Mutational analysis of a minibinder against a CopG family regulator

The target was a CopG family transcriptional regulator from Bacteroidota, with the sequence: MEKLRITGILIKDRIKEAGRTQKVLSEYGHIIRSRMGYHEVSEEICSRVGTIVLTLGGKIEEQDKMMQELQNIGGIEVKEMVFEL

The starting design was an 85-residue minibinder: MKLIEALLSILASNRSLEVTVRMPREEAKKFVKELKKAAKERGLEITSTDVFKGKDNTTVILYFKPPSYIALTIYDNDTVIISVQ

Computed backbone of the complex, before any changes:
Amino acid sequence: MEKLRITGILIKDRIKEAGRTQKVLSEYGHIIRSRMGYHEVSEEICSRVGTIVLTLGGKIEEQDKMMQELQNIGGIEVKEMVFEL
Amino acid sequence: MKLIEALLSILASNRSLEVTVRMPREEAKKFVKELKKAAKERGLEITSTDVFKGKDNTTVILYFKPPSYIALTIYDNDTVIISVQ
């Protein structure tokens, strides 16, 4: 029985951290069931603050490792919800 | 090339999109070249490029005049994840 993990990532500067963030997402693509990005856009500003929402599956051990790698990226805050299936 | 036009339209509007497509590596390389060409034809200037090589993927990030980018993760299993942020 697997756990369903929904992970929220707040990136203080989504352009500056794009490489480090995307590299982790690419490495763990096999456990990512969905991913969605967002950043605020207004008439005068396209925000550098961004968020990414992930739904993770696969082995808990790999999910935990991915979370640790994300948390090691500076300027990123990670939060999650875990459901039992 | 309807996918490229959609990606560039989302990019030009400073919005986000993620899509997963089935695309062999050789076709994905041509797709990146065509995407760059189409961006130039639309006046969307690529300011820098990152390339990361992973165990089973190559990730290309095309940065456009801040604050936007297109990331393409090209997997060995004929999967490409394209993210416009």

All structures and outcomes described here were predicted computationally, and none was tested by experiment.

With T73M+Y75L+Q85H, the first mutant of the binder, predicted binding suffered greatly. In the starting design, T73 and Y75 on strand 4 had hydrogen-bonded to target helix residue S26, and the backbone of Q85 on strand 5 to target R14. The mutant could not be placed reliably on the target, so its contacts were unknown and no single mutation could be blamed. The starting design remained the template, the best design so far and the parent of the next mutant.

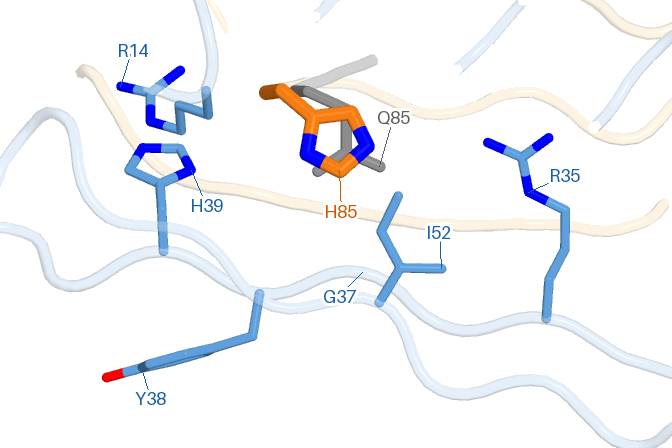
Q85H beside target R14, G37, Y38 and H39, with the old side chain in gray, the new one in orange and target residues in blue. Throughout, dashed lines are the polar contacts of just the one model drawn; the text goes by what most predictions agree on, which may be fewer bonds.

R15Y+E18D+Y75H weakened predicted binding. Binder R15, in a loop, had only grazed target H39 and V41, whereas E18 on strand 1 had formed a salt bridge with target R35. Aspartate keeps that charge on a shorter side chain, but with Y75 also replaced and no dependable pose, the cause remained open. The template was kept.

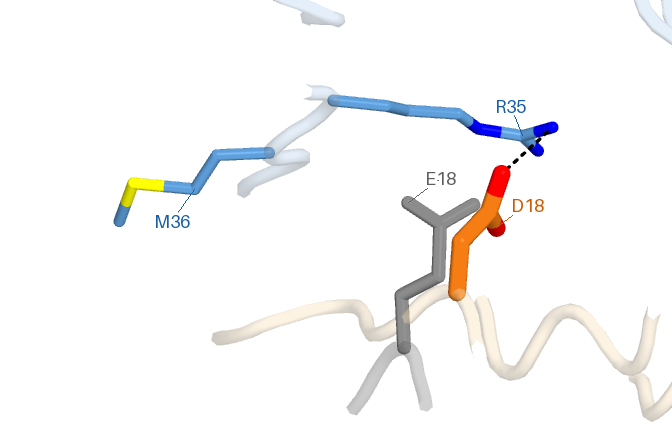
E18D beside target R35 and M36.

For I61L, the prediction was a large improvement over the template. On strand 3, I61 had rested against target Q22; leucine reached both A18 and Q22 of that helix, and binder F52 also gained contact with Q22. Leucine branches farther from the backbone, which probably fitted the helix surface better and outweighed the contacts lost by binder N14 and Y63. This mutant became the template.

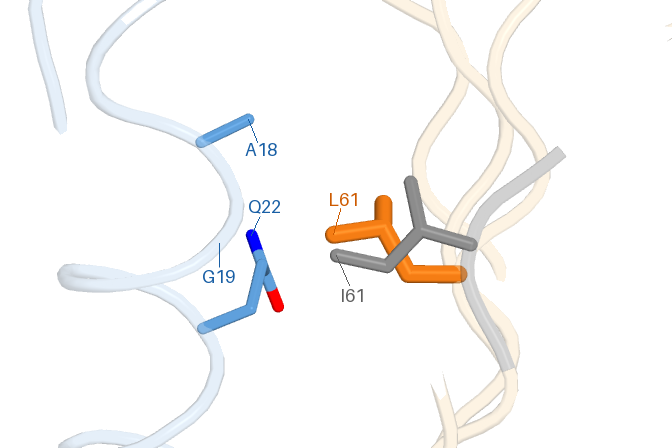
I61L beside target A18, G19 and Q22.

Given F52M, binding was expected to be greatly diminished. Methionine on strand 2 still lay against target G19, Q22 and K23, but the backbone hydrogen bond to target S26 disappeared, and binder K55 and D56 lost their packing against target H30. The rigid aromatic ring may have seated this region better than a flexible chain could. F52 was retained.

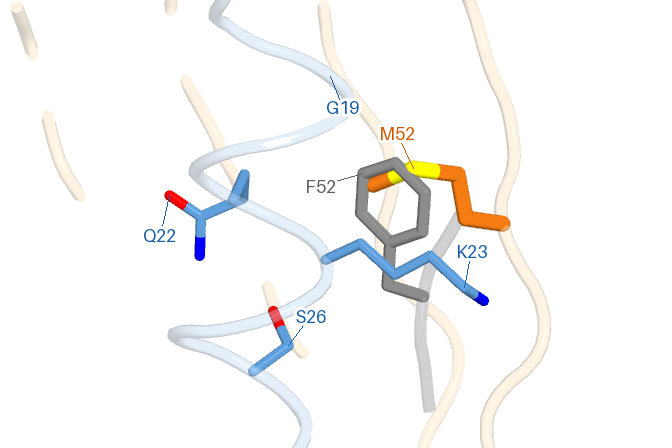
F52M beside target G19, Q22, K23 and S26.

A71V raised predicted binding. Like alanine, valine on strand 4 touched target Q22, while new hydrogen bonds ran from binder D56 and Q85 to the backbones of target H30 and Y38, respectively. A larger side chain that favors strands may have steadied the sheet against the target. A71V joined I61L in the template.

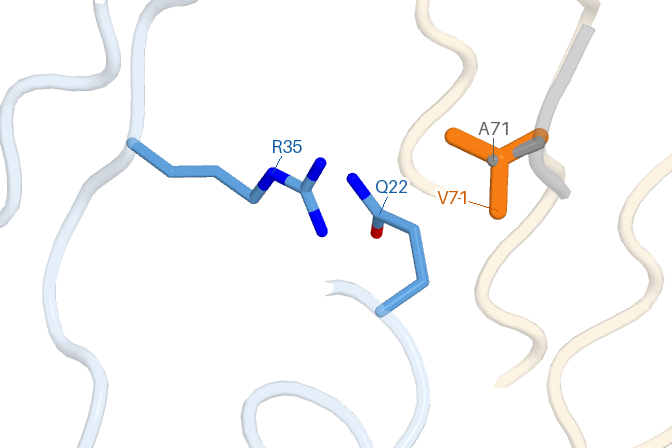
A71V beside target Q22 and R35.

The P67D mutant's engagement with the target was predicted to remain about steady. The loop proline had rested on target I15; aspartate instead made a salt bridge with target R48 and a backbone hydrogen bond to target R14. The polar gains apparently only balanced the lost nonpolar contact, and the mutation was not adopted.

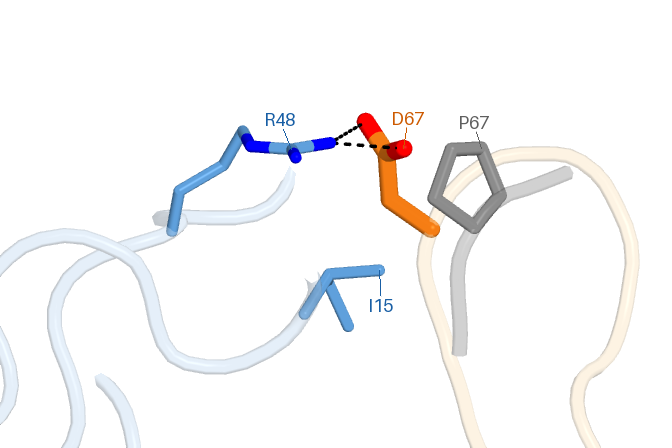
P67D beside target I15 and R48.

With E18N+K36M+Y63E, modelled binding suffered severely. Binder N18 kept the hydrogen bond that E18 now made to the backbone of target G37, but lost the salt bridge to target R35. Binder position 36, on helix 2, made no lasting contact before or after. Y63 on strand 3 had hydrogen-bonded to the backbone of target G19, whereas glutamate found no stable partner. That loss was a plausible cause, though not an isolated one, and the template stood.

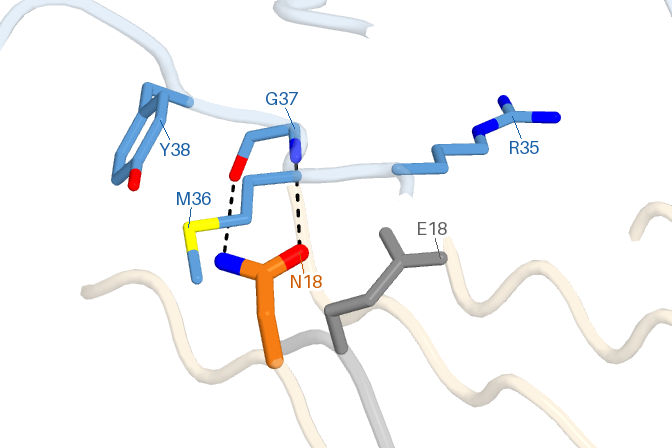
E18N beside target R35, M36, G37 and Y38.

G54D greatly weakened predicted binding. The backbone of this loop glycine had hydrogen-bonded to target S26, and the mutant had no reliable placement. Aspartate may have crowded the target helix or disfavored a loop shape that glycine adopts easily. G54 was kept.

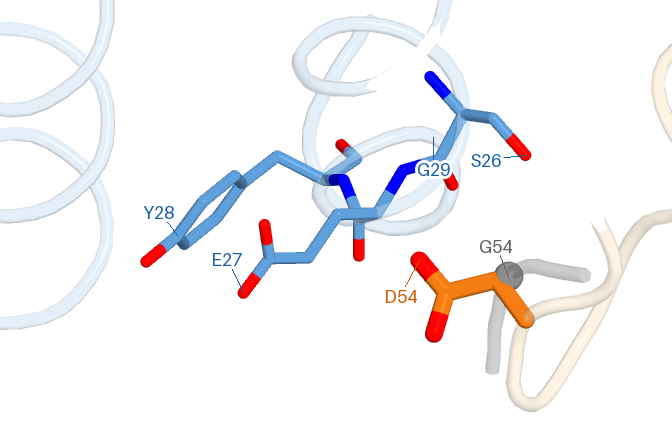
G54D, with the mutant laid onto the template's pose, beside target S26, E27, Y28 and G29.

For K53A+L61V+Y63E, the prediction was binding far weaker than the template's. Binder K53 had only brushed target S26, but L61 had packed against target A18 and Q22, and Y63 had bonded to target G19. No trustworthy pose emerged. Shortening one helix-facing side chain and charging another could have undermined strand 3's contacts, although the effects were inseparable. The mutant was discarded.

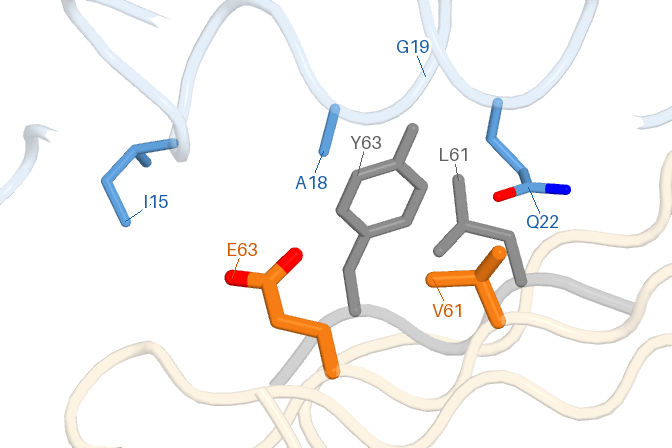
L61V+Y63E beside target I15, A18, G19 and Q22.

Given E18R+L61V+Q85L, binding was expected to fall steeply. The new contacts could not be established. Arginine put a positive charge where E18 had paired with target R35, valine shortened binder position 61, and leucine removed the amide of Q85, a residue that had hydrogen-bonded to target G37, Y38 and H39. Any of these might have contributed, and none was carried forward.

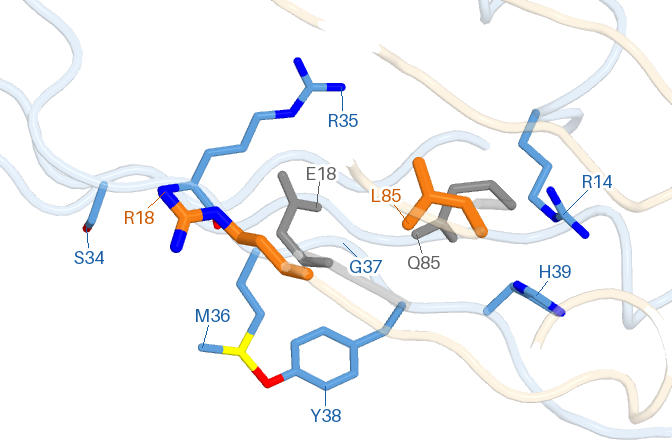
E18R+Q85L beside target R14 and S34 through H39.

E18G+K53L+K55L sharply lowered predicted binding. Glycine gave up both the salt bridge to target R35 and the hydrogen bond to target G37. Binder L53, like the lysine before it, scarcely reached target S26, while L55 lost the contact with target H30. Losses at two separate parts of the interface probably outweighed the new contacts of binder V71, S83 and Q85. The template was unchanged.

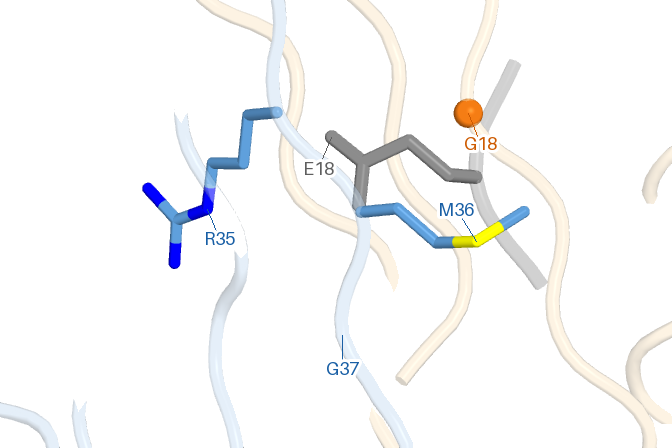
E18G beside target R35, M36 and G37.

The Y69L mutant's engagement was predicted to fade greatly. Tyrosine on strand 4 had lain against target A18, whereas leucine only skimmed target R14, I15 and A18, and binder N14 lost contacts with target H39 and C46. Leucine seemed to lack the reach or shape needed here, so Y69 stayed.

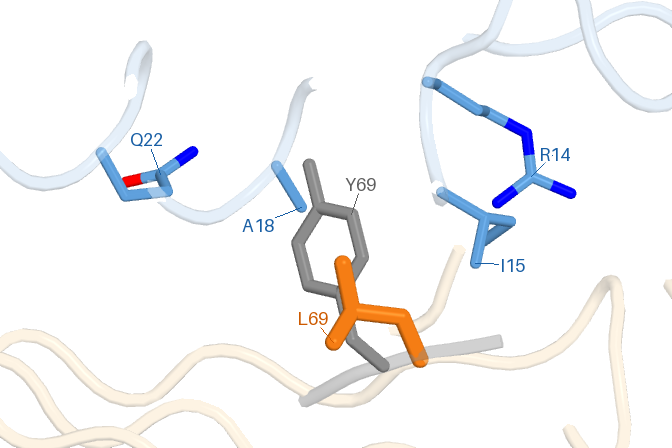
Y69L beside target R14, I15, A18 and Q22.

With E18I, computed binding suffered heavily. Isoleucine still packed against target R35 and M36, but could form neither the salt bridge nor the hydrogen bond to target G37. Binder Q85 also lost its bonds to the backbone of target G37 and Y38. This single mutation, which was rejected, suggested that packing alone was insufficient and that the target backbone here needed a polar partner.

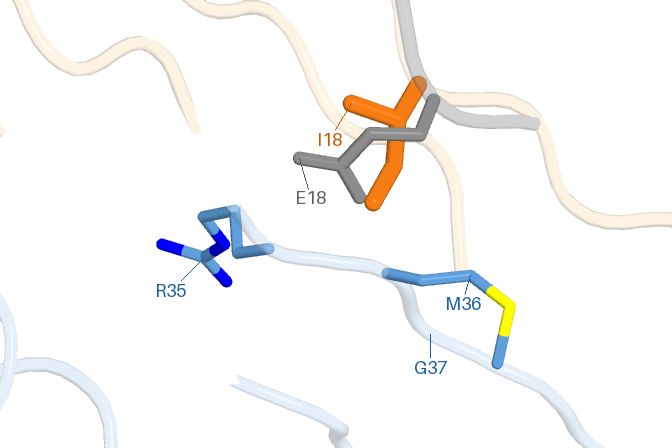
E18I beside target R35, M36 and G37.

Y69H greatly weakened predicted binding. Histidine preserved the contact with target A18, so the local contacts did not explain the result, although binder Q85 lost its bonds to target G37 and Y38. Taken with Y69L, this suggested that the full tyrosine side chain helped to position the binder. The template kept Y69.

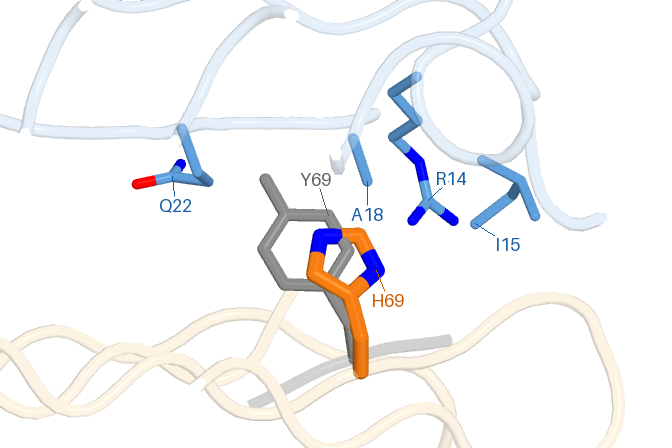
Y69H beside target R14, I15, A18 and Q22.

For E18N+T73M+I81M, the prediction was improved binding relative to the template. Binder N18 lost the salt bridge, but packed against target M36 and G37 and kept the bond to the G37 backbone. T73 had grazed target R35, and M73 added only light contacts with target Q22, L25, S26 and G29. On strand 5, I81 had rested on target R35, whereas M81 lay along target I32, R33 and S34. This broader packing may have helped, but no mutation could be credited alone. The salt bridge was evidently dispensable in this combination, which cast further suspicion on Y63E in the earlier mutant containing E18N. All three mutations entered the template.

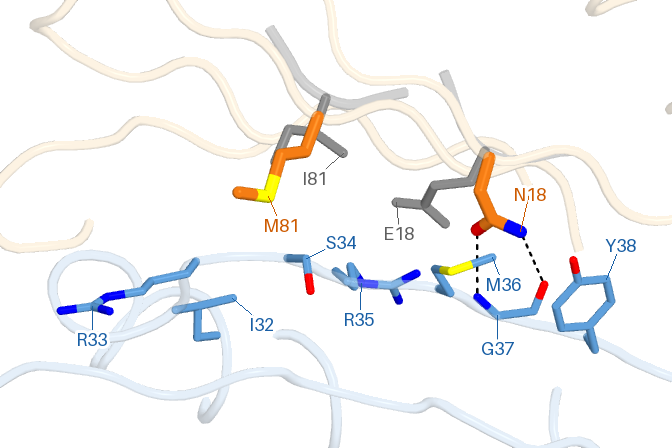
E18N+I81M beside target I32 through Y38.

Given Y75F, binding was expected to be essentially unaltered. Binder Y75 had both packed against target G29 and hydrogen-bonded to its backbone. Phenylalanine kept only the packing, implying that the hydroxyl added little. The mutation was not adopted.

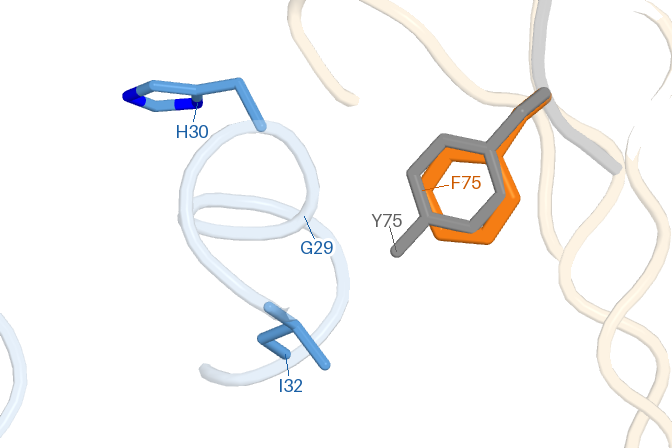
Y75F beside target G29, H30 and I32.

The best design overall carried E18N+I61L+A71V+T73M+I81M and was predicted to bind far better than the starting design, through a confidently modelled interface. Its sequence was: MKLIEALLSILASNRSLNVTVRMPREEAKKFVKELKKAAKERGLEITSTDVFKGKDNTTVLLYFKPPSYIVLMIYDNDTVMISVQ

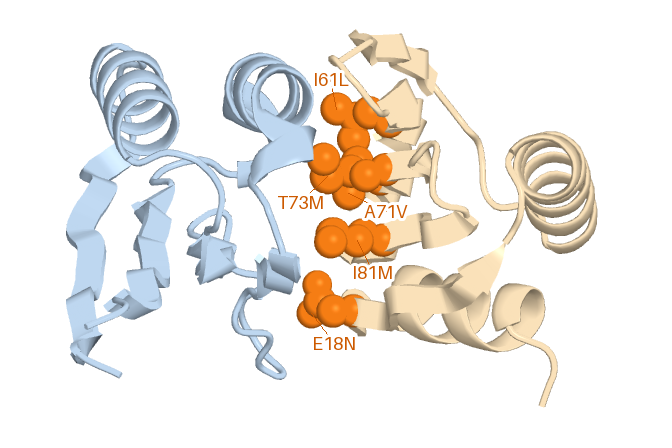
The final complex, with the target in pale blue, the binder in pale orange and the side chains that differ from the start as orange spheres.

Taken together, the predictions favored a binder sheet that laid aromatic and aliphatic side chains against the target's helical surface around A18, G19, Q22 and K23. Single mutations supported phenylalanine at binder position 52, leucine at 61, tyrosine at 69 and valine at 71. Glycine was preferred at 54, near target S26, and tyrosine probably at 63, although that evidence came only from combined mutations. Either tyrosine or phenylalanine served at 75, and either proline or aspartate at 67.

Along target I32 through H39, the predictions favored a polar side chain at binder position 18 that could bond to the target G37 backbone, whether glutamate or asparagine. Less directly, they supported glutamine at 85 and methionines at 73 and 81 alongside N18. They disfavored stripping position 18 of its hydrogen bonding, replacing F52 with a flexible chain, shrinking Y69, and introducing an acidic residue at 54 or, less certainly, at 63.